Client: The target is primosomal replication protein N from Chitinilyticum: MRNRILLEGILDTVLTLRQTPAGIPIVEGELLHESEQHEAGLTRKVKCVVKIVVIGKPAEQFCRIPVHSTVRCKGFLAALNHRQPDRLVMHIDEYEFSESRKDHVPT

My starting antibody Fv is: VH: QVQLQQSGAELVKPGASVKLSCKASGYTSDYNTMQWVKQRPGQGLEWIGEIIPGFDLANYNQKFKGKATLTVDTSSSTAYMQLSSLTSEDSAVYYCANGRSYSDYWGQGTTLTVSS VL: DVVMTQTPLSLPVSLGDQASISCRSSQSLDHDLLDNQLHWYLQKPGQSPKLLIYKVSNRASGVPDRFSGSGSGTDFTLKISRVEAEDLGVYFCSQGTHNPATFGGGTKLEIK

Co-folded model of the target and the binder:
Amino acid sequence: MRNRILLEGILDTVLTLRQTPAGIPIVEGELLHESEQHEAGLTRKVKCVVKIVVIGKPAEQFCRIPVHSTVRCKGFLAALNHRQPDRLVMHIDEYEFSESRKDHVPT
Amino acid sequence: QVQLQQSGAELVKPGASVKLSCKASGYTSDYNTMQWVKQRPGQGLEWIGEIIPGFDLANYNQKFKGKATLTVDTSSSTAYMQLSSLTSEDSAVYYCANGRSYSDYWGQGTTLTVSS
Amino acid sequence: DVVMTQTPLSLPVSLGDQASISCRSSQSLDHDLLDNQLHWYLQKPGQSPKLLIYKVSNRASGVPDRFSGSGSGTDFTLKISRVEAEDLGVYFCSQGTHNPATFGGGTKLEIK
Repeated sequence: MRNRILLEGILDTVLTLRQTPAGIPIVEGELLHESEQHEAGLTRKVKCVVKIVVIGKPAEQFCRIPVHSTVRCKGFLAALNHRQPDRLVMHIDEYEFSESRKDHVPT
Repeated sequence: QVQLQQSGAELVKPGASVKLSCKASGYTSDYNTMQWVKQRPGQGLEWIGEIIPGFDLANYNQKFKGKATLTVDTSSSTAYMQLSSLTSEDSAVYYCANGRSYSDYWGQGTTLTVSS
Repeated sequence: DVVMTQTPLSLPVSLGDQASISCRSSQSLDHDLLDNQLHWYLQKPGQSPKLLIYKVSNRASGVPDRFSGSGSGTDFTLKISRVEAEDLGVYFCSQGTHNPATFGGGTKLEIK
């Protein structure tokens, strides 16, 4: 069965890199998504927060993405843990990003 | 807290295989790793490998590739290590250890004796 | 793989003495994004290893403050300010900065 997800969102929290005890890199975080979608002939706003994880060598580069960047992610969905199979996390294996505007601090 | 209960002592003949178990009780994340460590009498610790249960991802010390196979049954919170083609060099105490970024919790050890 | 070299291999002390154990890695354990993943374990006679110090200098829960860790790069030290009888055993350093994890050869602390 296929399990492939495309999602664009904003990194709303500072990412921290950790390792397993044997040195496998892991990054955990959240992606804030806002969009307009067409459903049942109507336009509706969609706003959600998606838990994300990056594991292995890509995690070292992913964690360097500045907070508030827009990230276009590809990956798959998995359960947060076996006890909460309806709590989902997106495992990211491909991404592109663009930084937020740097010309002024919003107020 | 996590407690790790390992399977009992094993006495086996050379050339056989054995499957050791490590059951975790208490709450653990599927992103915590279960590690396996070898200790021969009077010797130091050798890291065998680790498995992340949520990913079925095993990472082996090259020395133990082909010797050790790590698996996990997440429904029972039990990790397994199979050792194949046993020789007297495999006689040791084997520990499991669990943690997120470092090994906080260790099992009591399983003694494996490989003898003719 | 990163080779971890401990010295001394055996450390005889009198009760109340300061003890110092060295751990040297074959490559730097410093990382630009990660905490240094150098850890210390104590294995008392007949027991499993127990975490003593994590990430160079942090004492694990229940570890007395007479234990301290320090160092960076390739050179790390565990110190015991006043050795007690319960401190007997073998001390191991380990690293988890570079896959795969590796252990030092151990230092046996003995009371004379």

How does it sit?

Consultant: It has no reliable predicted placement. All structures and binding effects here are computed, not measured. H: and L: mark the heavy and light chains, each numbered sequentially, and unprefixed residues are the target's. Each variant is compared with the best design so far, the reference.

Client: Take G to S at position H:54, R to Y at H:100, Y to F at H:102 and A to L at L:101, none with known contacts.

Consultant: This is a better predicted binder and becomes the reference. H:Y100 hydrogen-bonds and packs with R18, L:L101 rests on A22, H:S54 grazes L80 and N81, and H:F102 grazes P21. Removing a positive charge near R18 may help, but no mutation is isolated.

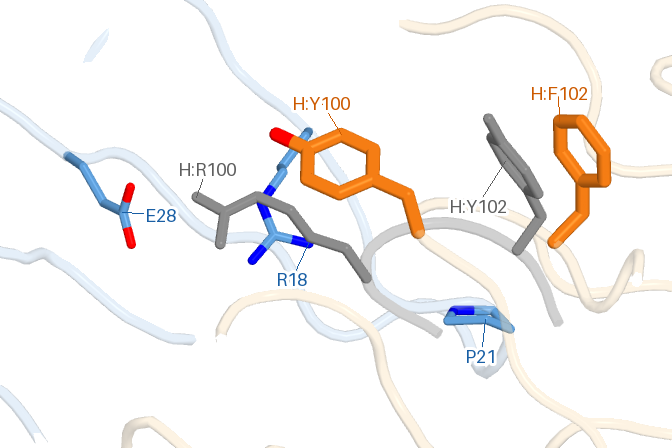
R to Y at H:100 and Y to F at H:102 near R18, P21 and E28, with old side chains gray, new ones orange and target residues blue. The close-ups each come from a single predicted structure, whose polar contacts are dashed; the description keeps to bonds found in a majority of the models.

Client: What about D to E at position L:32, which forms a salt bridge with R64?

Consultant: That brings a predicted loss. The bridge survives, but L:N99 leaves I24, so the longer side chain may shift the fit.

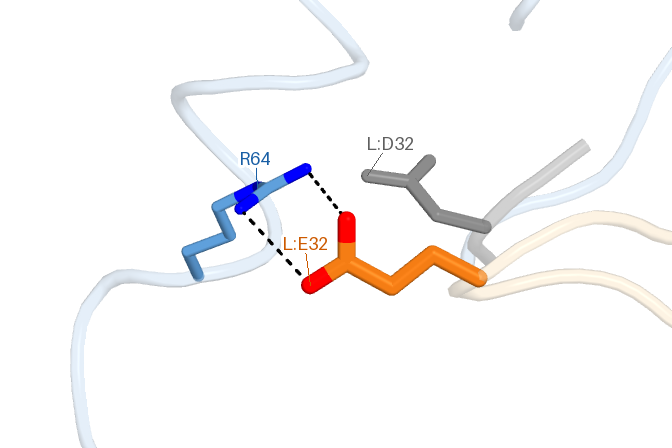
D to E at L:32, beside R64.

Client: H:E50 packs on T20 and A22, hydrogen-bonding to T20 and the A22 backbone. Suppose E to N at position H:50?

Consultant: The predicted loss is large, leaving no dependable placement. A shorter, neutral side chain probably cannot keep those bonds.

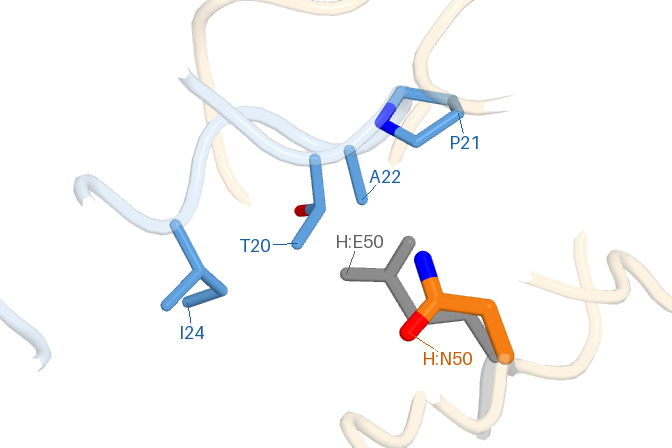
E to N at H:50, overlaid on the reference pose with T20, P21, A22 and I24.

Client: And Y to I at position H:31, which packs on E28 and bonds to R18 through its backbone?

Consultant: Predicted binding is about level, so the reference stays. H:I31 makes no lasting contact, suggesting the tyrosine contributes little here.

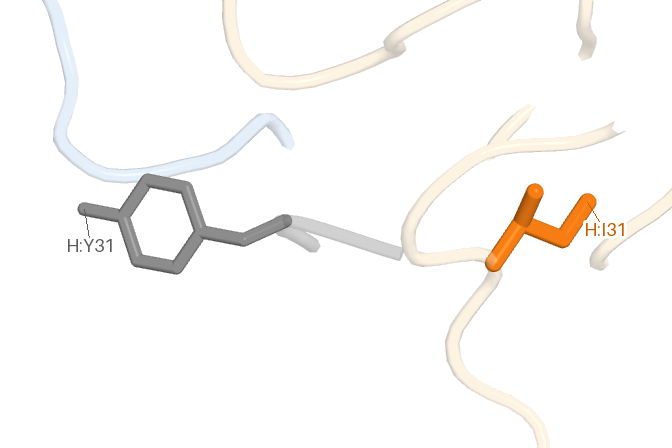
Y to I at H:31, with the reference overlaid on the variant's pose and no target residue close enough to draw.

Client: How about D to N at position H:30, which only brushes N81?

Consultant: It is a far poorer predicted binder, with no trustworthy pose. So faint a contact does not explain that.

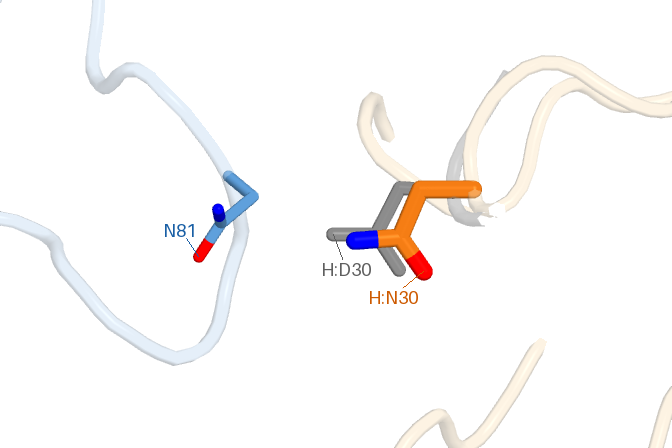
D to N at H:30, overlaid on the reference pose with N81.

Client: L:L34 lies against L17, R18 and Q19. What does L to F at position L:34 do?

Consultant: It gives a predicted gain and is carried forward. The ring keeps those contacts and adds P25, while L:L33 picks up C63. A broader nonpolar face probably covers this patch more fully.

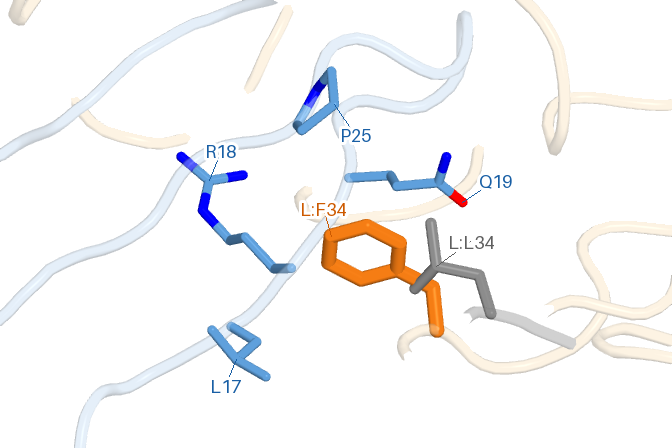
L to F at L:34, with L17, R18, Q19 and P25.

Client: Consider S to E at position H:101, which skims R18 through P21, with L to V at L:33, which packs on C63 and R64.

Consultant: The pair makes a better predicted binder, our new reference. H:E101 packs on R18, L:V33 keeps C63, and H:Y31 gains L80. An acid may suit the arginine, though no salt bridge appears and either mutation could be responsible.

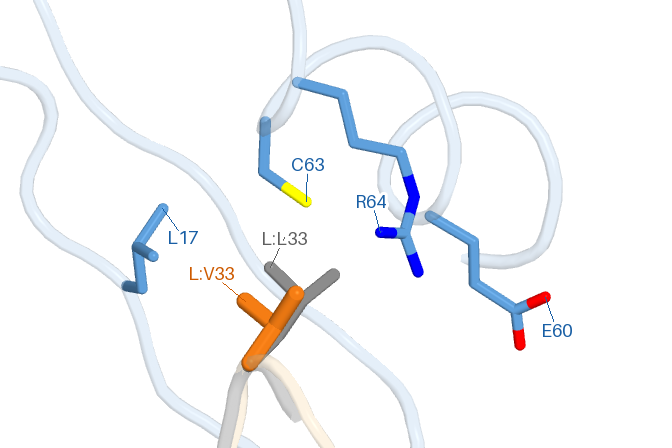
L to V at L:33, with L17, E60, C63 and R64.

Client: Now T to R at position H:33, E to F at H:101, F to W at H:102 and L to F at L:101. The old residues respectively touch P21, touch R18, graze P21, and touch P21 and A22.

Consultant: Together they cause a large predicted loss, and the pose becomes uncertain. All four add bulk, possibly crowding the target's P21 loop.

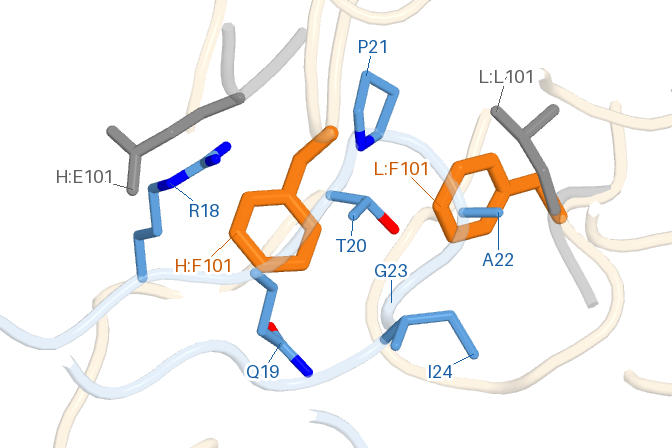
E to F at H:101 and L to F at L:101, overlaid on the reference pose with R18 through I24.

Client: Take Y to W at position H:31, D to Q at L:32, F to N at L:34 and D to Q at L:35. Currently H:Y31 bonds to R18 and L80, L:D32 pairs with R64, L:F34 covers its patch, and L:D35 grazes Q19.

Consultant: This is a much poorer predicted binder. H:W31 packs on R18, E28 and V53, L:Q32 only hydrogen-bonds to R64, L:N34 meets Q19 and G23, and L:Q35 has no steady partner. L:V33 trades C63 for E60, and backbone bonds from L:T97 to Q19 and L:N99 to A22 vanish. The light chain's grip seems disrupted, though no single mutation can be blamed.

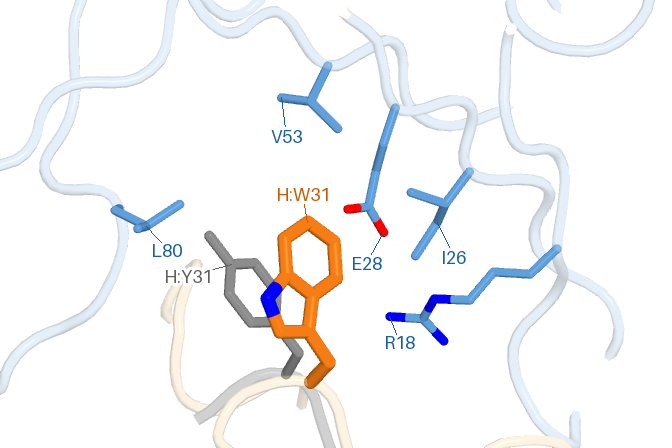
Y to W at H:31, with R18, I26, E28, V53 and L80.

Client: And D to E at position H:56, which has no stable contact?

Consultant: The prediction is essentially unchanged, as is the reference. H:E56 finds no partner either, and H:Y31 loses its L80 packing at no evident cost.

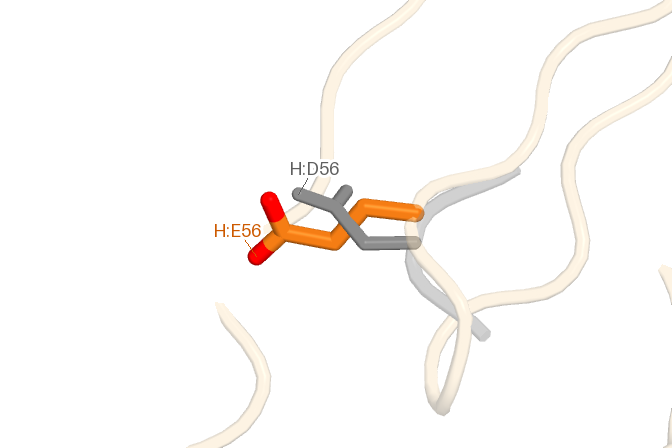
D to E at H:56, with no target residue within drawing range.

Client: H:Y100 packs on R18 and hydrogen-bonds to it through side chain and backbone. What of Y to K at position H:100?

Consultant: Predicted binding holds about steady, and the tyrosine stays. Lysine still packs on R18 but loses the bonds and brings like charges together. The contacts do not explain this tolerance, which cautions against crediting the earlier gain to charge removal.

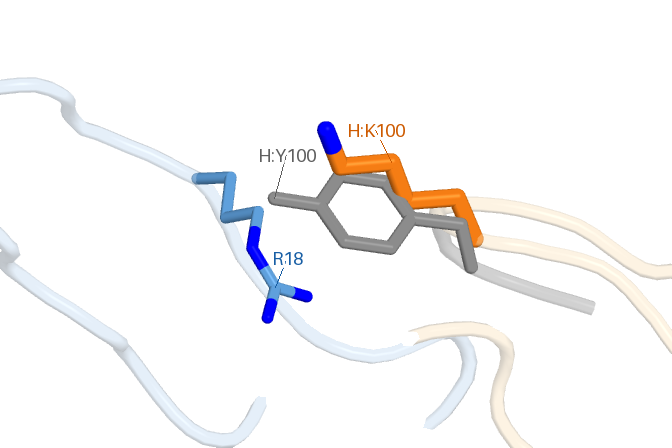
Y to K at H:100, beside R18.

Client: Suppose N to Y at position H:59, E to V at H:101, D to W at L:32 and G to Y at L:96? Those residues contact I24, R18, R64 and the G23 backbone, respectively.

Consultant: A large predicted loss follows, without a credible pose. Losing two acids near arginines could matter, as could three added rings.

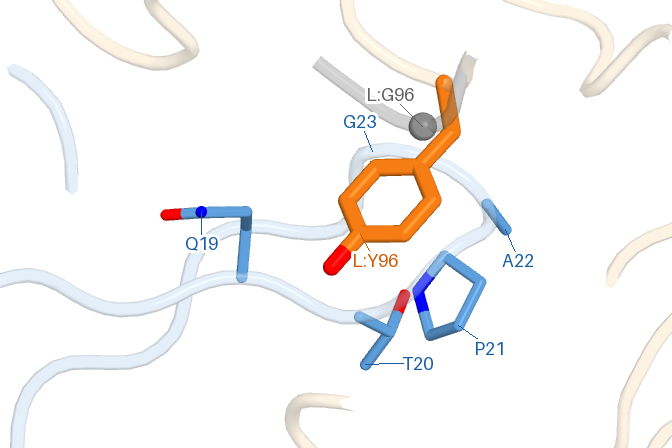
G to Y at L:96, with Q19 through G23.

Client: What about G to S at position L:96, backbone-bonded to G23, plus L to F at L:101, which rests on P21 and A22?

Consultant: The variant is a far poorer predicted binder with no settled placement. Space around this loop looks tight, but neither enlargement is tested alone.

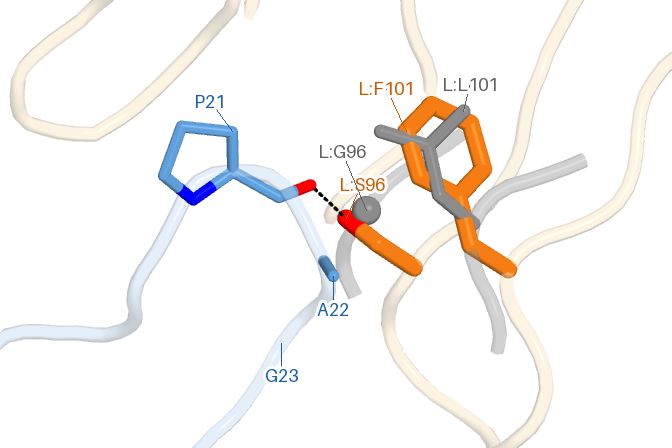
G to S at L:96 and L to F at L:101, with P21, A22 and G23.

Client: L:F34 covers L17, R18, Q19 and P25. How does F to Y at position L:34 fare?

Consultant: It shows a predicted loss. Tyrosine swaps R18 for E60, while L:V33 loses C63 and H:Y31 its L80 packing. The hydroxyl may displace the ring from its best position.

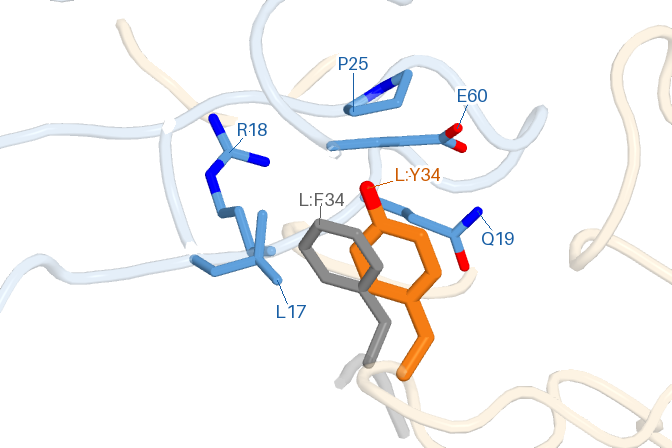
F to Y at L:34, with L17, R18, Q19, P25 and E60.

Client: And Y to R at position H:31? The tyrosine bonds to R18 through its backbone, packs on L80 and bonds to that residue's backbone.

Consultant: This better predicted binder becomes the reference. Arginine keeps the R18 bond and exchanges L80 for packing and a salt bridge with E28. H:F55 gains I26 and V53, while H:D30 leaves N81. Charge pairing plausibly supplies what tyrosine and isoleucine cannot.

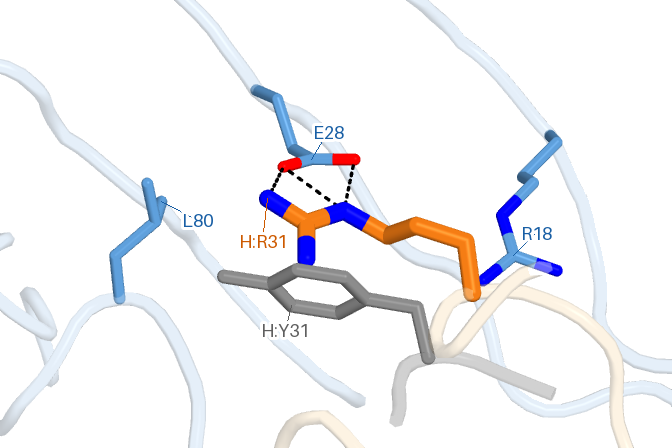
Y to R at H:31, with R18, E28 and L80.

Client: How about N to S at position L:36, which has no consistent contact?

Consultant: There is no appreciable predicted change, so asparagine stays. Serine also makes no steady contact, which probably explains it.

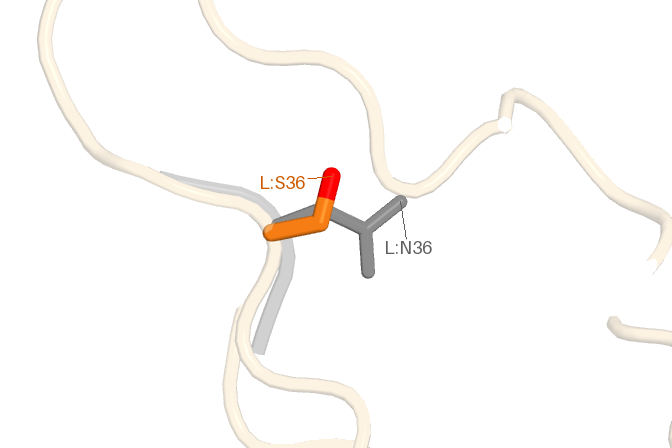
N to S at L:36, with no target residue near enough to show.

Client: Which design is best overall?

Consultant: The reference carrying H:R31, H:S54, H:Y100, H:E101, H:F102, L:V33, L:F34 and L:L101 is a far better predicted binder than the start, with moderate confidence in its interface: VH: QVQLQQSGAELVKPGASVKLSCKASGYTSDRNTMQWVKQRPGQGLEWIGEIIPSFDLANYNQKFKGKATLTVDTSSSTAYMQLSSLTSEDSAVYYCANGYEFSDYWGQGTTLTVSS VL: DVVMTQTPLSLPVSLGDQASISCRSSQSLDHDVFDNQLHWYLQKPGQSPKLLIYKVSNRASGVPDRFSGSGSGTDFTLKISRVEAEDLGVYFCSQGTHNPLTFGGGTKLEIK

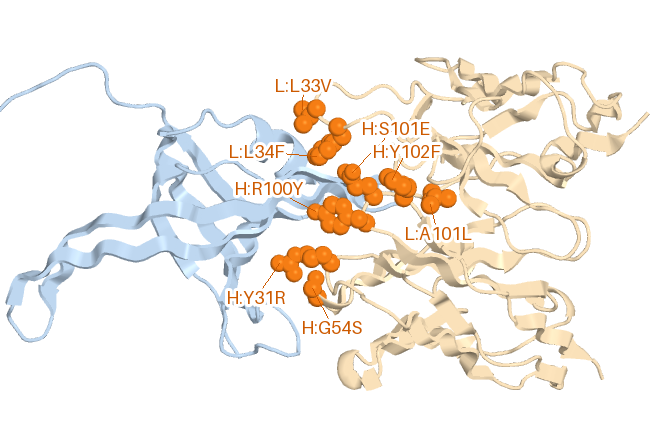
The final complex, with the target pale blue, the binder pale orange and side chains that differ from the start as orange spheres.

Client: So what does this target want?

Consultant: The predictions favor a close fit around its stretch from L17 to P25. That means glutamate at H:50 for T20 and A22, phenylalanine at L:34, and backbone bonds from L:G96, L:T97 and L:N99. Around it, they favor arginine at H:31 for E28, the short acid at L:32 for R64, and keeping H:D30, for unclear reasons. H:Y100 and H:E101 pack on R18, though H:100 tolerates lysine, and H:F55 covers the nonpolar I26, V53 and I55.

They disfavor asparagine at H:30 or H:50, glutamate at L:32, a hydroxyl on the L:34 ring, and combinations that add bulk around P21 through G23, especially at L:96 and L:101.